Biochemist: The target is a Mor transcription activator domain protein from Nitrosomonas: MTHEIDQSLLPGILLEISELIGIKATLKLVAKYGGVRLYVPKTLRPDHDLVEIIGRESAEYMTDRFGGEVLEIPKATLANTALRNISIRQEYSFLSQRQLALKYQTTERHIRRILSGCDQNDNQMDLF

The starting nanobody, numbered sequentially along its chain, is: EVQLVESGGGLVQAGGSLRLSCVASGIISNSNLLAWYRQPPGNERDWVATIFYGYEVYADSVKGRFTVSRDNAKNTLYLQMNSLEPEDTATYYCWDATRDIWGQGTLVTVSS

The predicted pose of the binder on its target:
């Protein structure tokens, strides 16, 4: 078995957060809480820091999904490639794989790996 | 070793504008996650703005007044600050999160 997961691909928490609140709000969370543990309250007060940072709607999505949990938000230094791959996935809605490869200075094959959901094991083993 | 050097700080009256620059001694590109932070006197360092590829995000306190941008050819990050308020008084730091390096800061003082 020779799957090679790009270890610069997501910390799973950032992918999950970004699917919930989008890349821009995820960038705000990393900017404010990168490298620290974030307690997500079960009940969201309007004056909670999370509301100020990502907005009420996004904060409510976070509390609905993660209420009562402590999240380890990766530092931006460790999350850089994950954030790039998240932005690629978001932009696939309006850019072709070729356009993404040119914009992000990589190959179409690498773009396809990022987009395929093969963040799971993409085993390319010969089927012979 | 890459260094970041901020400049453009100074004394300005409320309602005025300043443009901060942060020059890197090494190459920066769209893949670099770059940010501005500020530390008001006697307070903790607080996030201002981030630029990463085509995304620009801002703290609510500065949204609509501040604009982050970069010129990769000059290895420079900018912060255009308009409609300055006394609450914007702080030392402003640039950060290359990709390299985890900080500049030494530039002081902005906004007088009432």
């Amino acid at each position: 078995m020779t799957h090679e997961i790009d270890q610069s691909l997501l910390p799973g928490i950032l992918l999950e957060i970004s699917e919930l609140i989008g890349i821009k709000a995820t960038l705000k969370l990393v900017a404010k809480y990168g490298g620290v543990r974030l307690y997500v309250p079960k009940t969201l007060r309007p004056d909670h820091d999370l509301v100020e940072i990502i907005g009420r709607e996004s904060a409510e999505y976070m509390t609905d999904r993660f209420g009562g949990e402590v999240l380890e938000i990766p530092k931006a230094t460790l999350a850089n490639t994950a954030l790039r791959n998240i932005s690629i996935r978001q932009e696939y809605s309006f850019l072709s794989q070729r356009q993404l490869a040119l914009k992000y200075q990589t190959t179409e094959r690498h773009i396809r790996r990022i987009l395929s959901g093969c963040d799971q094991n993409d085993n390319q083993m010969d089927l012979f | 070793e890459v260094q970041l050097v901020e400049s453009g700080g100074g004394l300005v009256q409320a309602g005025g504008s300043l443009r901060l620059s942060c020059v890197a001694s090494g190459i920066i590109s769209n893949s670099n996650l770059l940010a501005w932070y500020r530390q008001p006197p006697g307070n903790e360092r607080d996030w201002v703005a981030t630029i990463f590829y085509g995304y620009e995000v801002y703290a609510d306190s500065v949204k609509g007044r501040f604009t982050v941008s970069r010129d990769n050819a000059k290895n420079t990050l900018y912060l255009q600050m308009n409609s300055l308020e006394p609450e914007d008084t702080a030392t402003y730091y640039c950060w290359d999160a990709t390299r985890d390096i900080w500049g030494q800061g530039t002081l902005v003082t906004v007088s009432s």

None of these binders has been made or tested, so every structure and outcome is a prediction.

What happens when the binder's phenylalanine 52 is mutated to leucine?

Structural biologist: Phe52, in CDR2, rests against the target's Asn80, Leu83 and Arg84. The mutation is predicted to impair binding severely, so the starting design stays as the reference, the best so far. Leucine keeps only the Leu83 contact, probably because it cannot cover as much helix surface as the flat ring.

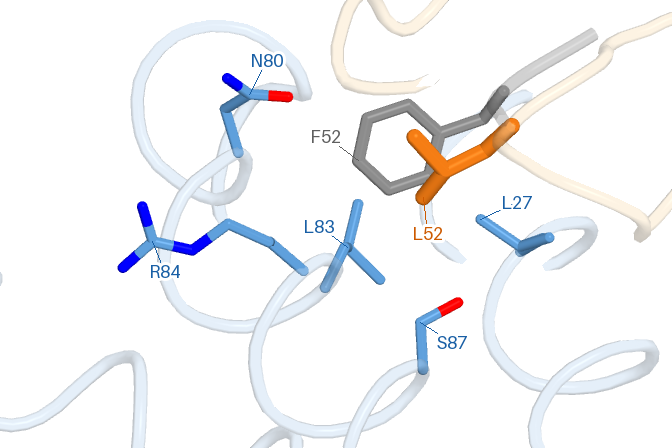
Phenylalanine 52 to leucine beside target Asn80, Leu83 and Arg84, with the old side chain gray, the new one orange and target residues blue. Throughout, dashed lines are the polar contacts of just the one model drawn; the text follows the consensus of the predictions, so the two can differ.

Biochemist: What about valine 57 to tryptophan?

Structural biologist: Val57, also in CDR2, lies against the target's Lys24 and Lys28. This design ranks far lower. It has no reliable placement on the target, and the indole may be too bulky for the space beside those lysines.

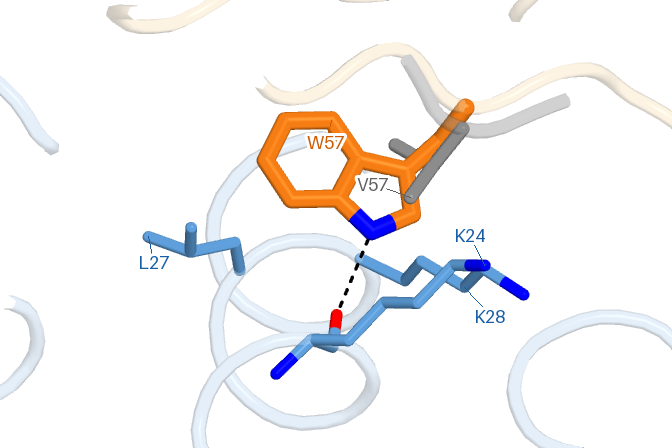
Valine 57 to tryptophan near target Lys24, Leu27 and Lys28.

Biochemist: And tyrosine 58 to arginine with threonine 98 to histidine?

Structural biologist: Tyr58 in CDR2 grazes the target's Lys28, while Thr98 in CDR3 hydrogen-bonds to its Asn80. The pair is predicted to improve binding, and this becomes the reference. Arg58 and His98 only brush those same partners, but the binder's Ala97 gains a backbone hydrogen bond to target Thr77. CDR3 may settle differently, though neither mutation can be credited alone.

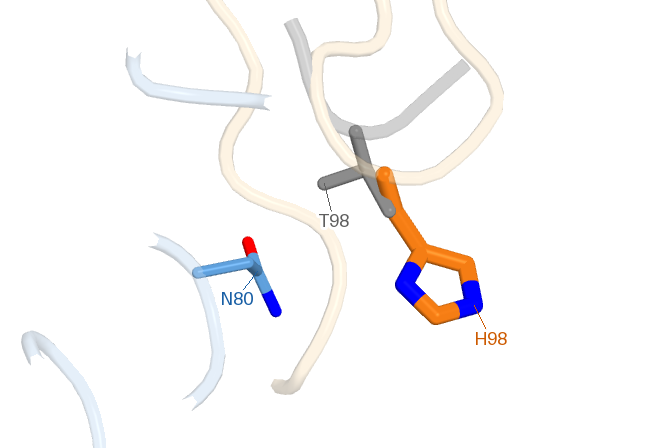
Threonine 98 to histidine beside target Asn80.

Biochemist: How does glycine 54 to serine fare?

Structural biologist: Gly54 in CDR2 has no consistent target contact. Predicted binding is essentially unchanged, so the reference keeps glycine. Serine adds a hydrogen bond to target Lys103, whose benefit may be offset by the cost of displacing water.

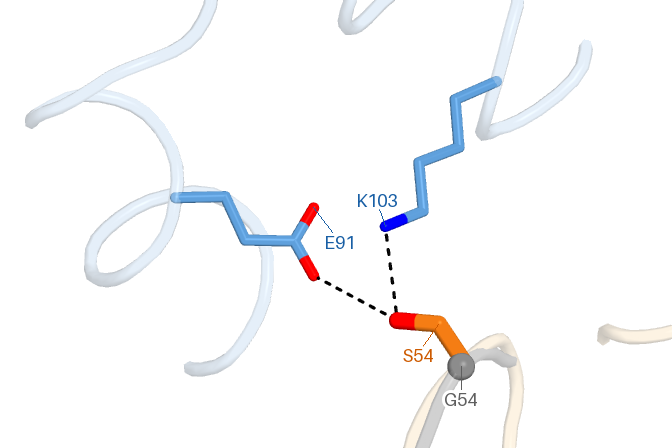
Glycine 54 to serine near target Glu91 and Lys103.

Biochemist: Suppose we combine serine 31 to glycine, phenylalanine 52 to leucine, tyrosine 53 to proline and glutamate 56 to leucine.

Structural biologist: Ser31 in CDR1 makes a backbone hydrogen bond to target Asn80. In CDR2, Phe52 and Tyr53 cover the target's Leu83, Arg84 and Tyr104, and Glu56 skims its Lys24. The result is expected to be a much weaker binder. No dependable complex emerges, plausibly because two aromatic rings are lost; Leu52 is already costly alone.

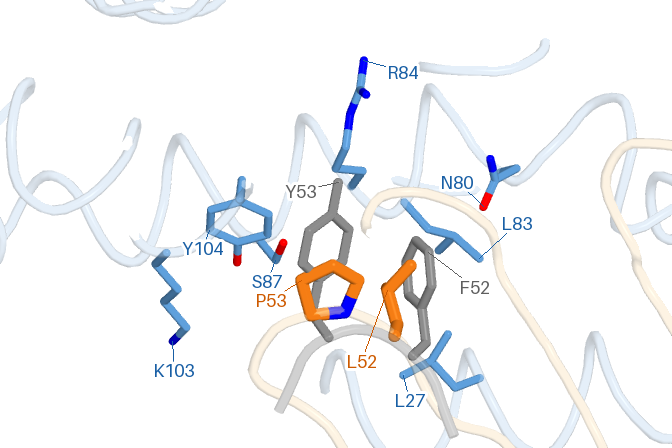
Phenylalanine 52 to leucine and tyrosine 53 to proline near target Leu83, Arg84 and Tyr104.

Biochemist: What does threonine 50 to glycine do?

Structural biologist: Thr50 in CDR2 makes only glancing contact with target Ala31. The mutation is predicted to destabilize the complex greatly, leaving the binder's position uncertain. That faint contact doesn't explain it; perhaps threonine supports the shape of CDR2.

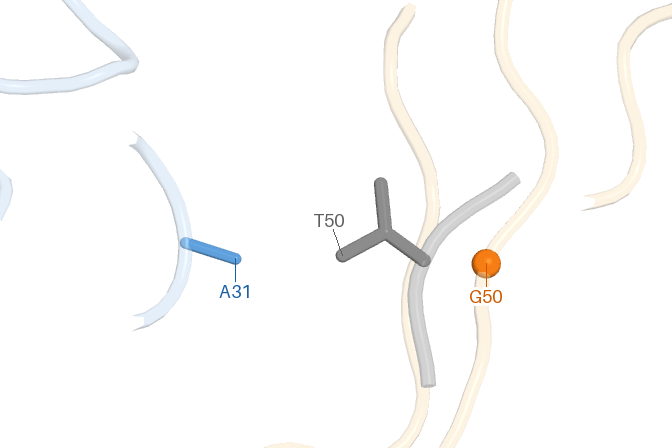
Threonine 50 to glycine beside target Ala31.

Biochemist: How about serine 31 to leucine, leucine 33 to valine, alanine 97 to proline and aspartate 100 to phenylalanine?

Structural biologist: In CDR1, Ser31 bonds to target Asn80 and Leu33 touches target Ala76. In CDR3, Ala97 meets Ala76 and bonds to target Thr77, which Asp100 also contacts. Together the mutations are expected to hurt badly, and the binding geometry is unresolved. Proline restricts the backbone and lacks an amide hydrogen, which could disturb CDR3, but its share is unknown.

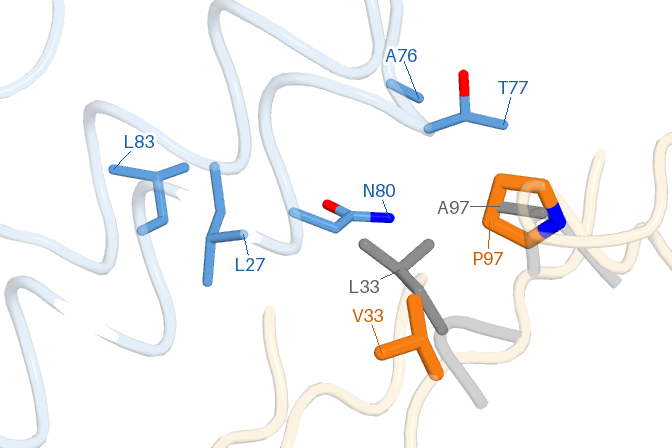
Alanine 97 to proline and leucine 33 to valine near target Ala76 and Thr77.

Biochemist: And tyrosine 55 to histidine?

Structural biologist: Tyr55 in CDR2 sits among the target's Ile23, Lys24, Leu27 and Ser87. Histidine is predicted to stabilize the complex and joins the reference. It keeps the Ile23 and Leu27 contacts and hydrogen-bonds to Ser87, while the binder's Phe52 regains contact with target Asn80. A smaller ring with polar nitrogens seems to suit this partly hydrophobic, partly polar site.

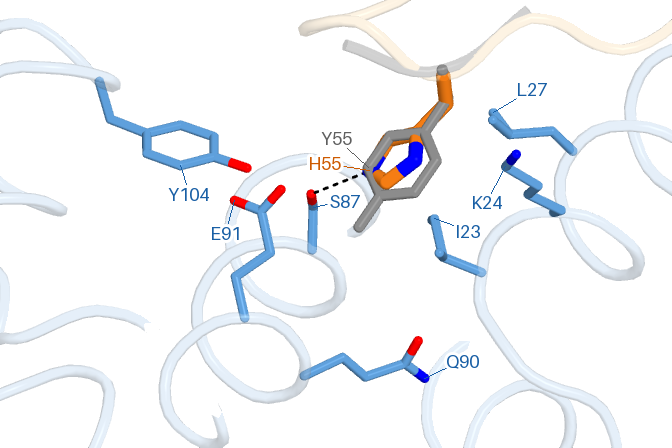
Tyrosine 55 to histidine among target Ile23, Lys24, Leu27 and Ser87.

Biochemist: What comes of alanine 97 to leucine?

Structural biologist: Ala97 nestles against target Ala76. The design ranks far below the reference. Leu97 only brushes the target's Ala76 and Thr77, and the binder's Leu33, Trp47 and Phe52 lose contact with target Ala76, Lys32 and Asn80, respectively. In these surroundings, the larger side chain may nudge the binder out of position.

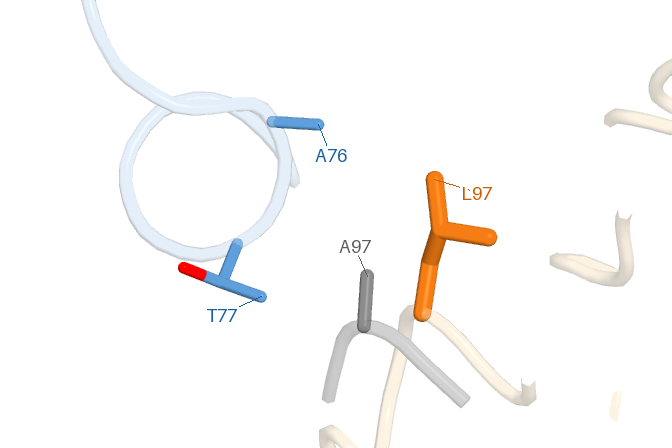
Alanine 97 to leucine beside target Ala76 and Thr77.

Biochemist: What if leucine 33 to alanine accompanies valine 57 to threonine?

Structural biologist: Leu33 contacts the target's Ala76, and Val57 its Lys24 and Lys28. This pair is predicted to impair binding sharply, with no clear docking arrangement. Both mutations remove hydrophobic surface, so either could be responsible.

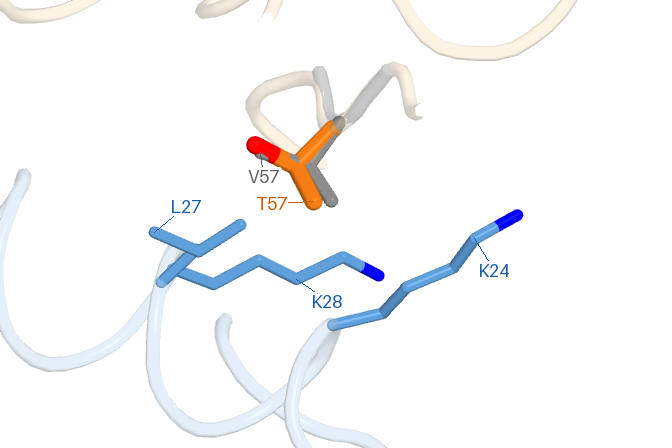
Valine 57 to threonine, overlaid on the reference's pose, near target Lys24, Leu27 and Lys28.

Biochemist: Take phenylalanine 52 to lysine, tyrosine 53 to asparagine, glutamate 56 to arginine and aspartate 100 to alanine.

Structural biologist: The two rings cover the target's Asn80, Leu83, Arg84 and Tyr104; Glu56 grazes its Lys24, and Asp100 meets its Thr77. A far weaker binder is expected, and it cannot be placed with confidence. Losing the rings while adding positive charge near target lysines and an arginine is a likely cause.

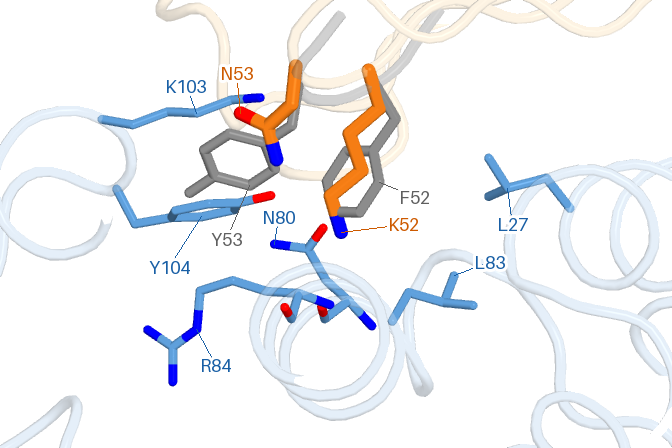
Phenylalanine 52 to lysine and tyrosine 53 to asparagine, overlaid on the reference's pose, near target Leu83, Arg84 and Tyr104.

Biochemist: And aspartate 100 to lysine alone?

Structural biologist: Asp100 leans on target Thr77. Reversing its charge is expected to hurt considerably. Lysine still touches Thr77, so the contacts offer no explanation, though repulsion from the target's nearby Lys75 is possible.

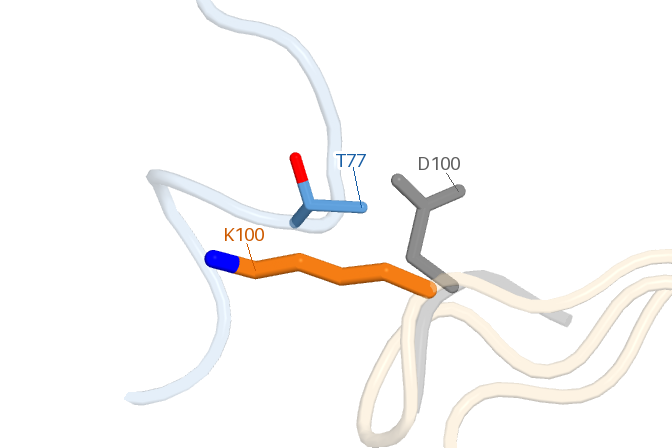
Aspartate 100 to lysine beside target Thr77.

Biochemist: What about leucine 33 to methionine, glycine 54 to serine, alanine 97 to leucine and histidine 98 back to threonine?

Structural biologist: Leu33 and Ala97 both touch target Ala76, Gly54 has no steady partner, and His98 skims target Asn80. This design ranks higher and becomes the reference. Met33 reaches the target's Leu27, Val30 and Ala31, and Leu97 joins it at Ala31. Ser54 hydrogen-bonds to target Lys103, and Thr98 lies against Asn80 and bonds to it. The binder's Asp100 gains a salt bridge with target Lys75, although its Trp47 and Trp95 lose target Lys32 and Ala76, respectively.

Separately, Leu97 ranks far lower and Ser54 makes little difference, so context appears to matter. Flexible methionine may make room for leucine on a shared hydrophobic patch, but no design isolates that effect.

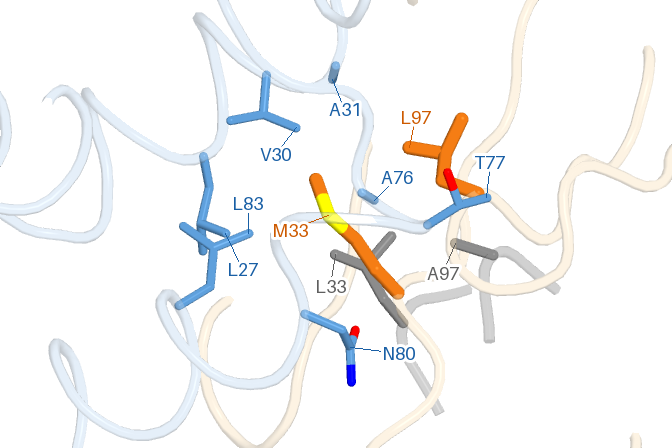
Leucine 33 to methionine and alanine 97 to leucine near target Leu27, Val30, Ala31 and Ala76.

Biochemist: How does phenylalanine 52 to valine compare?

Structural biologist: Phe52 now spans the target's Leu27, Asn80, Leu83 and Arg84. Valine is predicted to destabilize the complex severely. No trustworthy arrangement results, presumably because a short, branched side chain cannot bridge these helical surfaces.

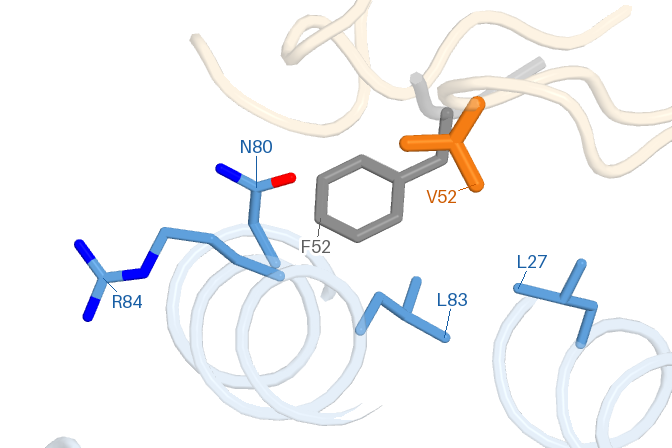
Phenylalanine 52 to valine among target Leu27, Asn80, Leu83 and Arg84.

Biochemist: And serine 31 to aspartate, phenylalanine 52 to tyrosine, serine 54 to methionine and threonine 98 to serine?

Structural biologist: Ser31 and Thr98 bond to target Asn80, Ser54 bonds to target Lys103, and Phe52 fills the site just described. The combination ranks much lower. Tyr52 keeps the target's Leu27, Leu83 and Arg84, adding a hydrogen bond to Arg84's backbone, and Met54 reaches target Glu91 and Phe94. But Asp31 has no lasting contact, and Ser98 merely grazes target Ala76, Thr77 and Asn80. The lost bonds to Asn80 and Lys103 probably outweigh the gains.

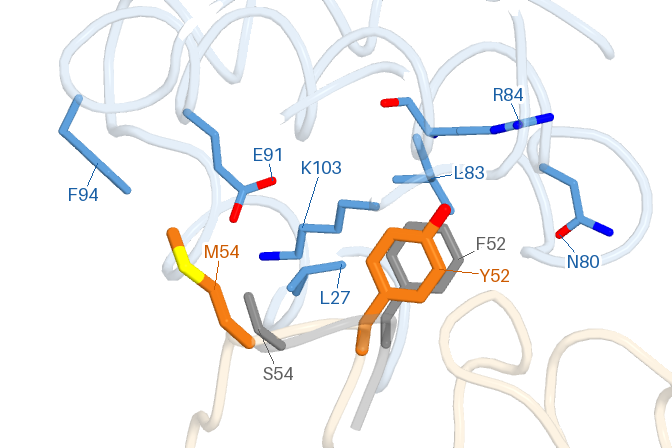
Phenylalanine 52 to tyrosine and serine 54 to methionine near target Arg84, Glu91, Phe94 and Lys103.

Biochemist: What of serine 31 to threonine with phenylalanine 52 to leucine?

Structural biologist: Both residues engage target Asn80, and Phe52 also covers the target's Leu27, Leu83 and Arg84. The pair is predicted to impair binding greatly, and the binder's orientation is unclear. Losing the ring could suffice, as it does earlier, so threonine's effect is unknown.

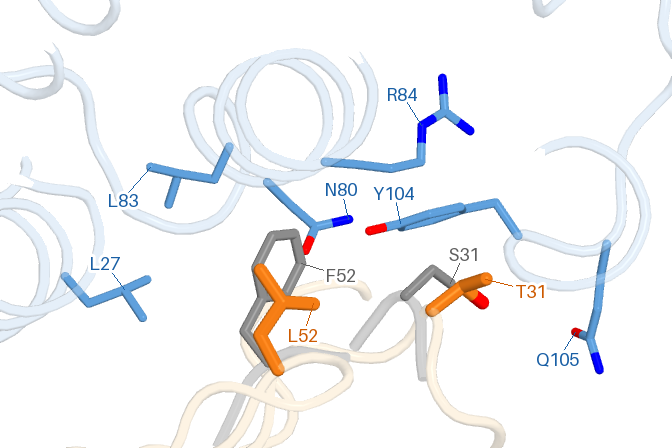
Phenylalanine 52 to leucine and serine 31 to threonine near target Asn80, Leu83 and Arg84.

Biochemist: Consider tyrosine 53 to aspartate, arginine 58 to tyrosine, leucine 97 to asparagine and aspartate 100 to valine.

Structural biologist: Tyr53 rests on the target's Arg84 and Tyr104, Arg58 brushes its Lys28, Leu97 covers its Ala31, and Asp100 pairs with its Lys75. This is expected to be a much weaker binder, with no well-defined complex. Removing aromatic, hydrophobic and ionic contacts together is probably too costly, though the effects cannot be separated.

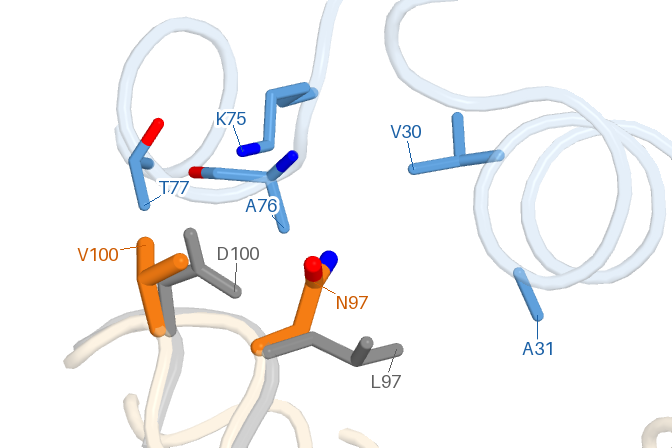
Leucine 97 to asparagine and aspartate 100 to valine, overlaid on the reference's pose, near target Ala31 and Lys75.

Biochemist: And serine 54 to leucine?

Structural biologist: Ser54 hydrogen-bonds to target Lys103. The mutation is expected to hurt substantially. Leucine touches Lys103 without bonding, and the binder's Met33 loses target Val30. Since glycine does about as well as serine earlier, leucine's bulk may matter more than the missing bond.

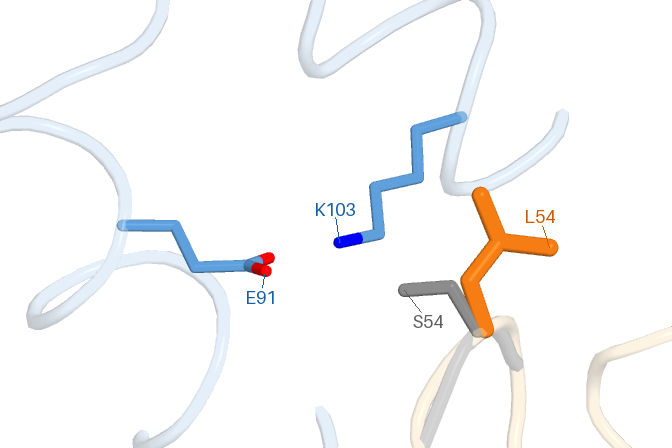
Serine 54 to leucine near target Glu91 and Lys103.

Biochemist: Which design is best overall?

Structural biologist: The one carrying Met33, Ser54, His55, Arg58 and Leu97. It ranks far higher than the start and has a confidently predicted interface: EVQLVESGGGLVQAGGSLRLSCVASGIISNSNMLAWYRQPPGNERDWVATIFYSHEVRADSVKGRFTVSRDNAKNTLYLQMNSLEPEDTATYYCWDLTRDIWGQGTLVTVSS

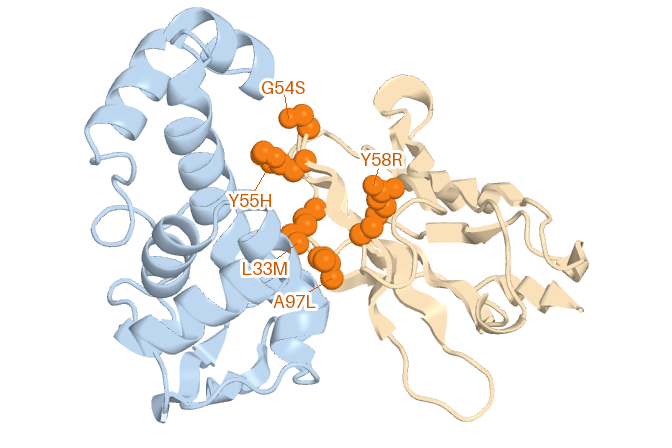
The final complex, with the target pale blue, the binder pale orange and side chains differing from the start as orange spheres.

Biochemist: So what does this target want from a binder?

Structural biologist: The predictions favor an aromatic CDR2: Phe52 across the target's Leu27, Asn80, Leu83 and Arg84, Tyr53 on its Arg84 and Tyr104, and His55 bonding to its Ser87. Nearby, they favor a small residue at binder position 54, compact Val57 and retained Thr50. Hydrophobic Met33 and Leu97 are favored together around target Ala31.

Polar contacts complete the modelled interface: the binder's Ser31 backbone and Thr98 bond to target Asn80, and acidic Asp100 pairs with target Lys75. The unchanged framework residues Tyr37, Asp46 and Trp47 hold the target's helix around Lys28, Ala31 and Lys32.

In the binder, the predictions argue against aliphatic replacements at 52, bulk at 54 or 57, glycine at 50, positive charge at 100, and leucine at 97 without its accompanying mutations.